The starting design was an antibody Fv directed at a histone acetyltransferase from Tatumella, possibly just one domain of it. The structures and binding effects described here are all model predictions, and experiments might show something different.

Target: MAVKYQKVDPQMDLFEVYKEHMQPFIQDLFGWDEQFQKQGFSRALRREDFRWVIIDDVKAGIIHRQAENENIKISLLVIFRQFQRRGYGYRLMTSLVDSTGAGKTLTWNCLKNNVPALALYDKIEATERTETDYFYCYTYQNPRLVRNQ

Starting design: VH: EVQLVESGAEVKKPGASVKVSCKASGYRFTVGFMHWVRQAPGQRLEWMGWINNLNGNTKYSQKFQDRVTITRDTSASTAYMELSSLRSEDTAIYYCARAEYRVFGNQPPTNTGGFDYWGQGTLVTVSS VL: QSALTQPASVSGSPGQSITISCTGTSSDIGDDDYVSWFQQHPGKAPKLMLYDVSNRPSGVSSRFSGSKSGNTASLTISGLQAEDEADYYCSSGTSSNTVVFGGGTKLTVL

Predicted starting complex, target first:
């Protein structure tokens, strides 16, 4: 079935979802500073941009996306633990790539120590993968030109 | 627990060089920056430079850039600061300090400028 | 080359609140620049009291608070105690990825 999106519940503790997903990787490399993380969360991840990810009629995860001109940036992508290892991450990423319009881009970053996510993202035929000290940075660019018709 | 242990006090003559070491423990040394800060007797703190322990890149204060060299040995979890052409006004306590190196989500790292752990200080005395 | 401007000294009585200012140029303390505060007792290494303007490290008393407005950061110590008598330094990261310290403020508790 197709991937569907639904607005998250107003009272959902999205910071705890973020923390459970990201804390192991951030703690491992940098240490976890709860104050810094809460400030970053409130500053960068607007609540209205969160969606449930619905696959096979279940709420399998959470996504946060930011529109930036002709680019969509994936800021957070979570498949809940009970739904992992079912190909849902691959189906979600393929759906996002396929829905990227002509002349548009999709970008996302991944910590180098997030091995499971890297294994997923390396299966996605991104246009480019670049590298910083701690991240792999992925870009998919739809090769189709925008036509005046 | 994070610890930064510096090498012992040094007495030098003008024109010599000094190399102070800073051995880190209790955290992953290659993550983040090591800074060097000095304090002459009765004077303010003075930033000298930083090294990125992962890739070895450095940035130096304009005041010291012609005389300071900051290096590291990742296998020993140790940073070094070498100051050449010493003068009497270089008499000071030399500190290493770990910069807080923070990441939120999948965004580029933020250097908050918070030196959360400091070495005990190395007194370098330059006298004729 | 530039230093952040702090008052040379401030004083207060036990139980009072005091505020220490730290002023720079926009390139030294701007909207995106991070300010830290350090306490230094005689003969000791500096101790981080606040980072990122207002965040307290674990183990630092809630009597220490910080703020920033324009190019000026402030450290406030409430419920002043004798052990707060020390030198206080601010620092900021510059837009060129260097660090600048303030000149220091001697706090005397009367």
């Amino acid at each position: 079935m197709a991937v569907k999106y639904q607005k998250v519940d107003p009272q959902m503790d999205l910071f705890e979802v973020y923390k459970e997903h990201m804390q192991p990787f951030i703690q491992d490399l940098f240490g976890w500073d709860e104050q810094f993380q809460k400030q970053g969360f409130s500053r960068a991840l607007r609540r209205e941009d969160f969606r449930w990810v619905i696959i096979d009629d279940v709420k399998a995860g959470i996504i946060h996306r930011q529109a930036e001109n002709e680019n969509i940036k994936i800021s957070l992508l979570v498949i809940f633990r009970q739904f992992q290892r079912r190909g849902y991450g691959y189906r979600l990423m393929t759906s996002l790539v396929d829905s990227t319009g002509a002349g548009k881009t999709l970008t996302w970053n991944c910590l180098k120590n997030n091995v499971p996510a890297l294994a997923l993202y390396d299966k996605i035929e991104a246009t480019e993968r670049t590298e910083t000290d701690y991240f792999y940075c992925y870009t998919y660019q739809n090769p189709r030109l925008v036509r005046n018709q | 627990e994070v610890q930064l242990v510096e090498s012992g006090a040094e007495v030098k003559k003008p024109g010599a060089s000094v190399k102070v070491s800073c051995k880190a423990s209790g955290y992953r040394f290659t993550v983040g920056f090591m800074h060097w800060v000095r304090q002459a007797p009765g004077q303010r703190l003075e930033w000298m430079g930083w090294i990125n322990n992962l890739n070895g890149n450095t940035k130096y204060s304009q005041k010291f850039q012609d005389r300071v060299t900051i290096t590291r040995d990742t296998s020993a979890s140790t940073a070094y600061m070498e100051l050449s052409s010493l003068r009497s006004e270089d008499t000071a306590i030399y500190y290493c300090a770990r910069a807080e190196y923070r990441v939120f989500g999948n965004q580029p790292p933020t250097n908050t400028g918070g030196f959360d752990y400091w070495g005990q200080g190395t007194l370098v005395t330059v006298s004729s | 080359q530039s230093a952040l401007t702090q008052p040379a000294s401030v004083s207060g009585s036990p139980g009072q609140s005091i505020t220490i200012s730290c002023t720079g140029t926009s390139s030294d303390i701007g909207d995106d620049d991070y300010v830290s505060w350090f306490q230094q007792h005689p003969g000791k290494a500096p101790k981080l009291m606040l980072y990122d303007v207002s965040n307290r490290p674990s183990g630092v008393s809630s009597r220490f608070s910080g703020s920033k407005s324009g190019n000026t950061a402030s450290l406030t110590i409430s419920g002043l105690q004798a052990e707060d008598e020390a030198d206080y330094y601010c620092s900021s990261g510059t837009s060129s990825n260097t660090v600048v310290f303030g000149g220091g403020t001697k706090l005397t508790v009367l």

HC and LC mark the binder's heavy and light chains, each numbered sequentially. CDR-H3 formed the core of the interface, with HC Phe104 nestled among target Tyr18, Phe36, Gln37, Gly40, Phe41, Ala44 and Leu45. The backbones of HC Val103, Gly105 and Asn106 hydrogen-bonded to target Gln37, Tyr18 and Asn109, respectively. Around this core, CDR-H1 met target Asp28 and Phe30, CDR-H2 met target Asp133 and Tyr134, and the LC reached target Asp33, Gln35 and Gln39. This design was the first template, the running best against which a mutant was judged.

## Mutant 1

Engineered into the template, HC V31T+P109F loosened predicted binding. HC Val31 had rested against target Phe30, whereas threonine only grazed target Leu29. HC 109 stayed at the fringe, near target Phe135. Losing a hydrophobic contact was a plausible cause, though neither mutation was tested alone.

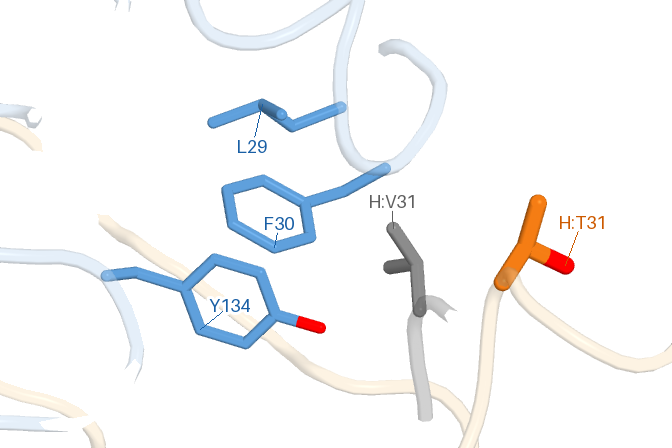
HC V31T beside target Leu29, Phe30 and Tyr134, with the old side chain gray, the new one orange and target residues blue. Here and below, any dashes link polar atoms that lie close in one sampled model; some don't hold up in repeat predictions, and the text doesn't count them.

## Mutant 2

When HC R102F+F104K+G105Y was made, predicted binding went down sharply. The mutant could not be placed reliably on the target, so its contacts were unknown. It gave up HC Arg102, which had formed a salt bridge with target Asp33, put a charge in place of the central aromatic ring, and added bulk at the adjacent glycine. Any of these could have hurt.

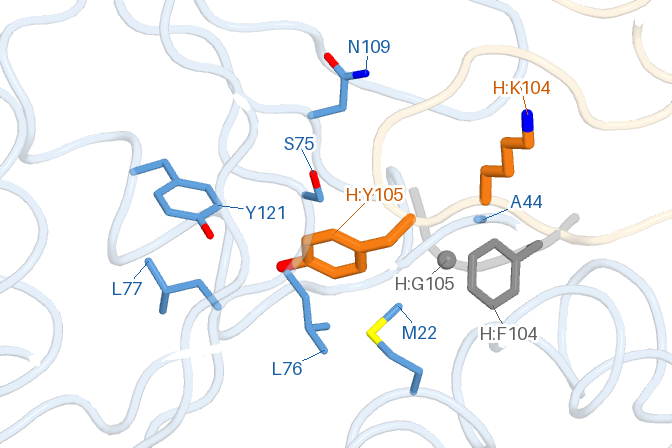
HC F104K and G105Y with nearby target residues, including Met22, Ala44, Ser75 and Asn109.

## Mutant 3

For HC L54K+N57D+T110V, the computed verdict was stabilizing, and this became the template. HC Lys54 lay against target Asp133 and Tyr134 as leucine had, with a charge that may have suited the aspartate. HC Val110 gained a hydrophobic contact with target Phe36, while HC 57 still had no stable partner. Elsewhere, LC Asp52 formed a salt bridge with target Arg43 and LC Ser54 hydrogen-bonded to target Gln39, although HC Phe104 lost target Phe36. No single mutation could be credited.

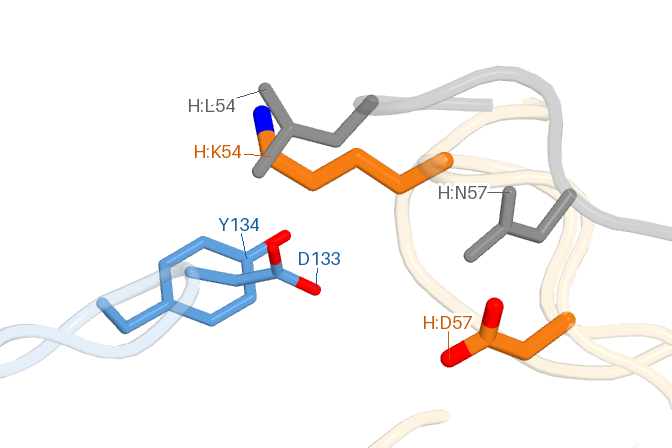
HC L54K and N57D with target Asp133 and Tyr134.

## Mutant 4

Carrying HC Y101K+G105A, the binder was predicted to attach about as firmly, and the template stayed. HC Lys101 kept tyrosine's contacts with target Phe30 and Tyr134 and hydrogen-bonded to the latter. HC Ala105 retained the backbone bond to target Tyr18 and also leaned on that residue. The extra contacts brought no clear benefit.

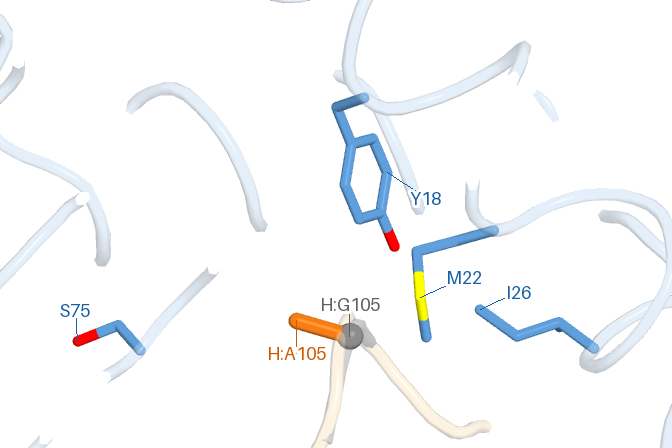
HC G105A with target Tyr18, Met22, Ile26 and Ser75.

## Mutant 5

Introduced into the template, LC D52N roughly preserved modelled binding and was not kept. The neutral amide exchanged a salt bridge with target Arg43 for a hydrogen bond to target Gln39, suggesting that the bridge was replaceable.

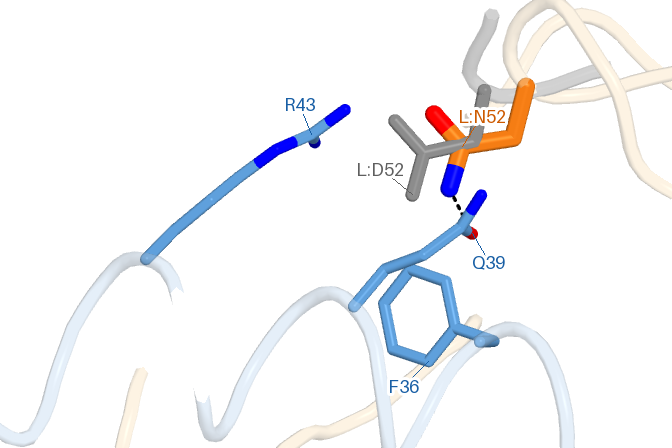
LC D52N with target Phe36, Gln39 and Arg43.

## Mutant 6

With HC N55Q+Y101M and LC Y51L made together, predicted binding went down. HC Gln55 still hydrogen-bonded to target Asp133, and HC Met101 still lay against target Phe30 and Tyr134. LC Leu51, lacking tyrosine's ring and hydroxyl, lost both the packing and the hydrogen bond with target Asp33. That was a likely cost, although HC Lys54 also lost target Tyr134.

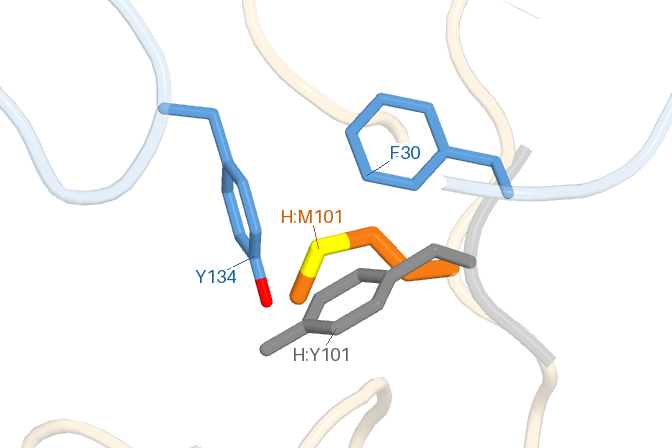
HC Y101M with target Phe30 and Tyr134.

## Mutant 7

The computed verdict on HC G105F was strongly destabilizing. The new ring reached target Tyr18, Met22, Ser75 and Leu76, but the backbone bond to target Tyr18 disappeared and HC Phe104 lost target Gln37. The bulk probably shifted the loop tip, costing more than the added packing repaid.

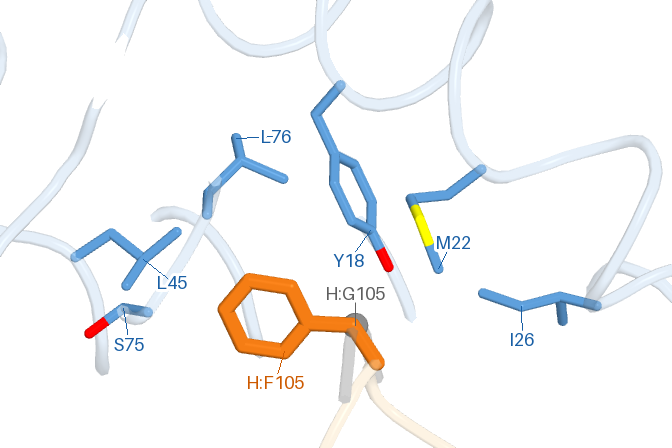
HC G105F with target residues including Tyr18, Met22, Ser75 and Leu76.

## Mutant 8

Carrying HC N52D+E100R, the binder was expected to attach more firmly, and it became the template. HC Glu100 had lacked a stable partner, whereas arginine donated a hydrogen bond to the backbone of target Phe30. HC Asp52 replaced a glancing contact with a negative charge close to target Asp133, normally an unfavorable pairing.

HC Phe104 regained target Phe36 and HC Asn106 bonded to the backbone of target Asn109, while HC Arg102 and LC Asp52 lost their salt bridges. Chemistry pointed toward the arginine, but the two mutations were not separated.

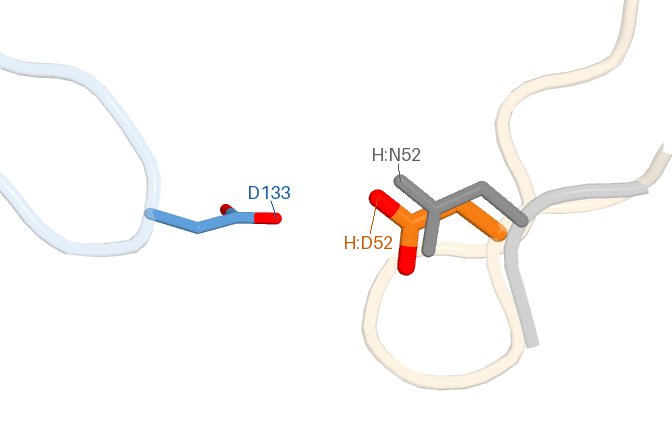
HC N52D beside target Asp133.

## Mutant 9

Built into the template, HC K54I+R100V greatly loosened predicted binding. HC Ile54 still touched target Asp133 and Tyr134, but HC Val100 lost the bond to target Phe30. HC Phe104 and Asn106 also gave up their recent gains, and restored salt bridges from HC Arg28 and Arg102 did not compensate. Removing either basic side chain may have mattered.

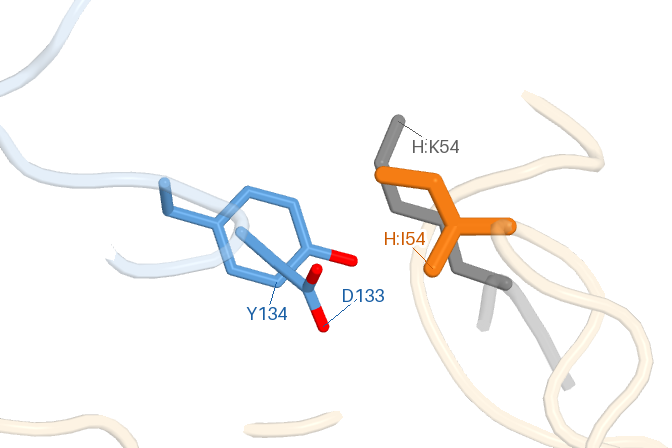
HC K54I with target Asp133 and Tyr134.

## Mutant 10

When HC P108L was made, modelled binding stayed about level, and the template was unchanged. Unlike proline, leucine settled against target Asn109, Phe135 and Cys137. However, HC Asn106 lost target Phe135 and its bond to the target Asn109 backbone, and HC Val110 lost target Phe36. Gains and losses apparently cancelled.

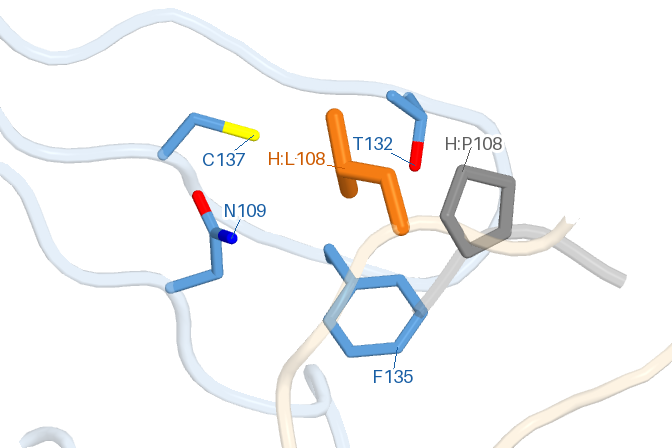
HC P108L with target Asn109, Thr132, Phe135 and Cys137.

## Mutant 11

For HC K54I+Q107G, the predicted verdict was strongly destabilizing. HC Ile54 kept target Tyr134 but lost target Asp133. HC 107 only brushed the target before and after, yet neighboring HC Asn106 lost its backbone bond to target Asn109. Glycine may have made the loop too flexible, and K54I had now appeared in two large declines.

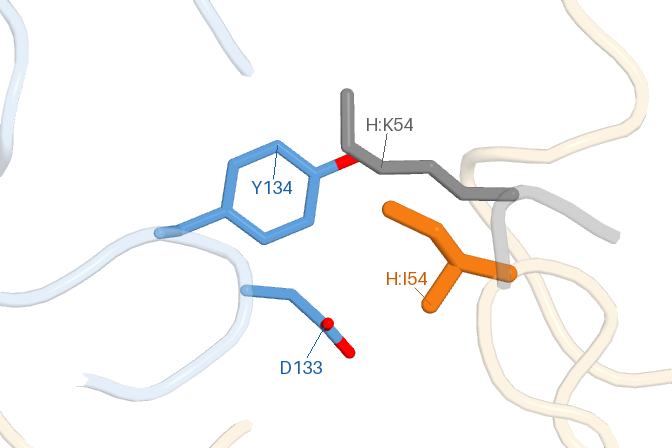
HC K54I beside target Asp133 and Tyr134.

## Mutant 12

Carrying HC Y101H, the binder was predicted to attach more firmly, and it became the template. Histidine kept the contacts with target Phe30 and Tyr134 and hydrogen-bonded to the latter. HC Pro109 also settled onto target Tyr134, though HC Asn106 lost its bond to the target Asn109 backbone. Lysine had made the same gains in mutant 4 without clear benefit, so histidine's compact ring may have mattered too.

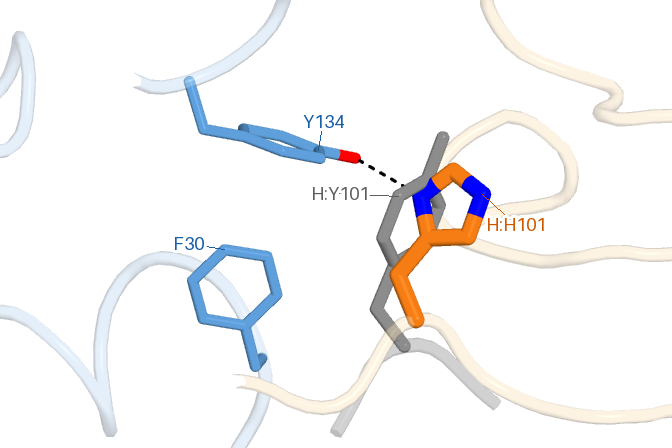
HC Y101H with target Phe30 and Tyr134.

## Mutant 13

Engineered into the template, HC Q107S+F115L greatly loosened computed binding. HC 107 remained marginal, and HC 115 had no stable target contact in either form, so direct contacts did not explain the drop. HC Pro109, LC Tyr34 and LC Asp52 lost target Tyr134, Arg43 and Gln39, respectively, hinting at altered loop shape or chain pairing.

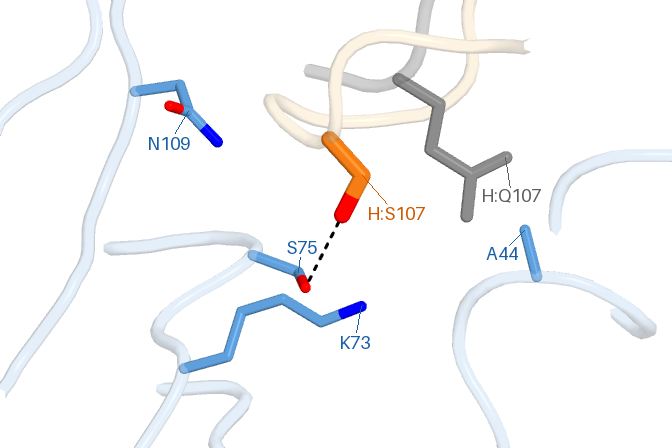
HC Q107S with target Ala44, Lys73, Ser75 and Asn109.

## Mutant 14

When HC K54Y+G105M was made, predicted binding went down. HC Tyr54 kept lysine's contacts and added a bond to the backbone of target Asp133. HC Met105 reached target Leu45 and Ser75 but lost the backbone bond to target Tyr18, while HC Phe104 lost target Ala44 and HC Arg28 lost target Leu29. As with G105F, crowding was a plausible cause, though the lost lysine charge may have contributed.

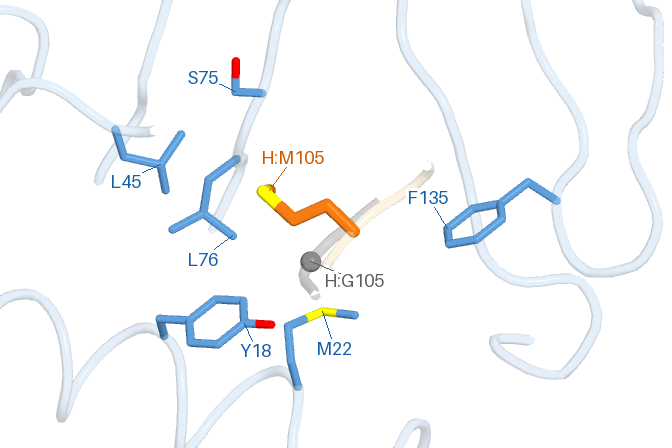
HC G105M with target residues including Tyr18, Met22, Leu45 and Ser75.

## The final design

Mutant 12 was the best overall. It carried HC N52D+L54K+N57D+E100R+Y101H+T110V, had a confidently modelled interface, and was predicted to bind far better than the start.

Final design: VH: EVQLVESGAEVKKPGASVKVSCKASGYRFTVGFMHWVRQAPGQRLEWMGWIDNKNGDTKYSQKFQDRVTITRDTSASTAYMELSSLRSEDTAIYYCARARHRVFGNQPPVNTGGFDYWGQGTLVTVSS VL: QSALTQPASVSGSPGQSITISCTGTSSDIGDDDYVSWFQQHPGKAPKLMLYDVSNRPSGVSSRFSGSKSGNTASLTISGLQAEDEADYYCSSGTSSNTVVFGGGTKLTVL

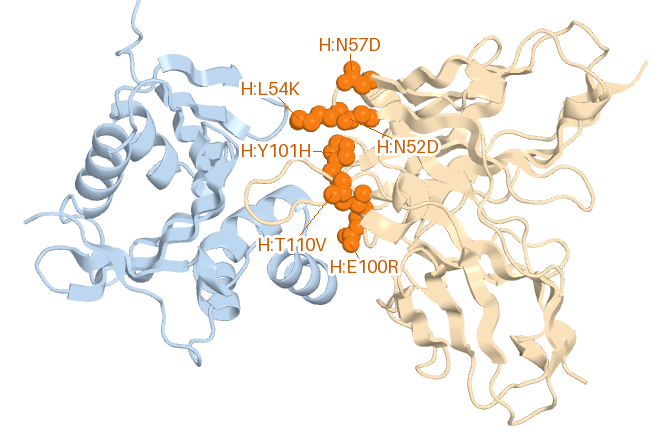
The whole final complex, with the target pale blue, the binder pale orange and side chains changed from the start as orange spheres.

The predictions favored a CDR-H3 tip with aromatic HC Phe104 against the target's helices, flanked by backbone hydrogen bonds. HC 105 needed to be small, glycine or perhaps alanine, to keep its bond to target Tyr18. Histidine at HC 101, against target Phe30 and Tyr134, was the only improvement isolated by a single mutation.

Combined mutations suggested a preference for basic side chains at HC 54 and 100, valines at HC 31 and 110 against target Phe30 and Phe36, and LC Tyr51 bonded to target Asp33. The predictions argued against bulk at HC 105 and, less directly, against charge at HC 104 or shortening HC Gln107 and Phe115. Extra contacts offered little when they displaced the loop's existing backbone bonds.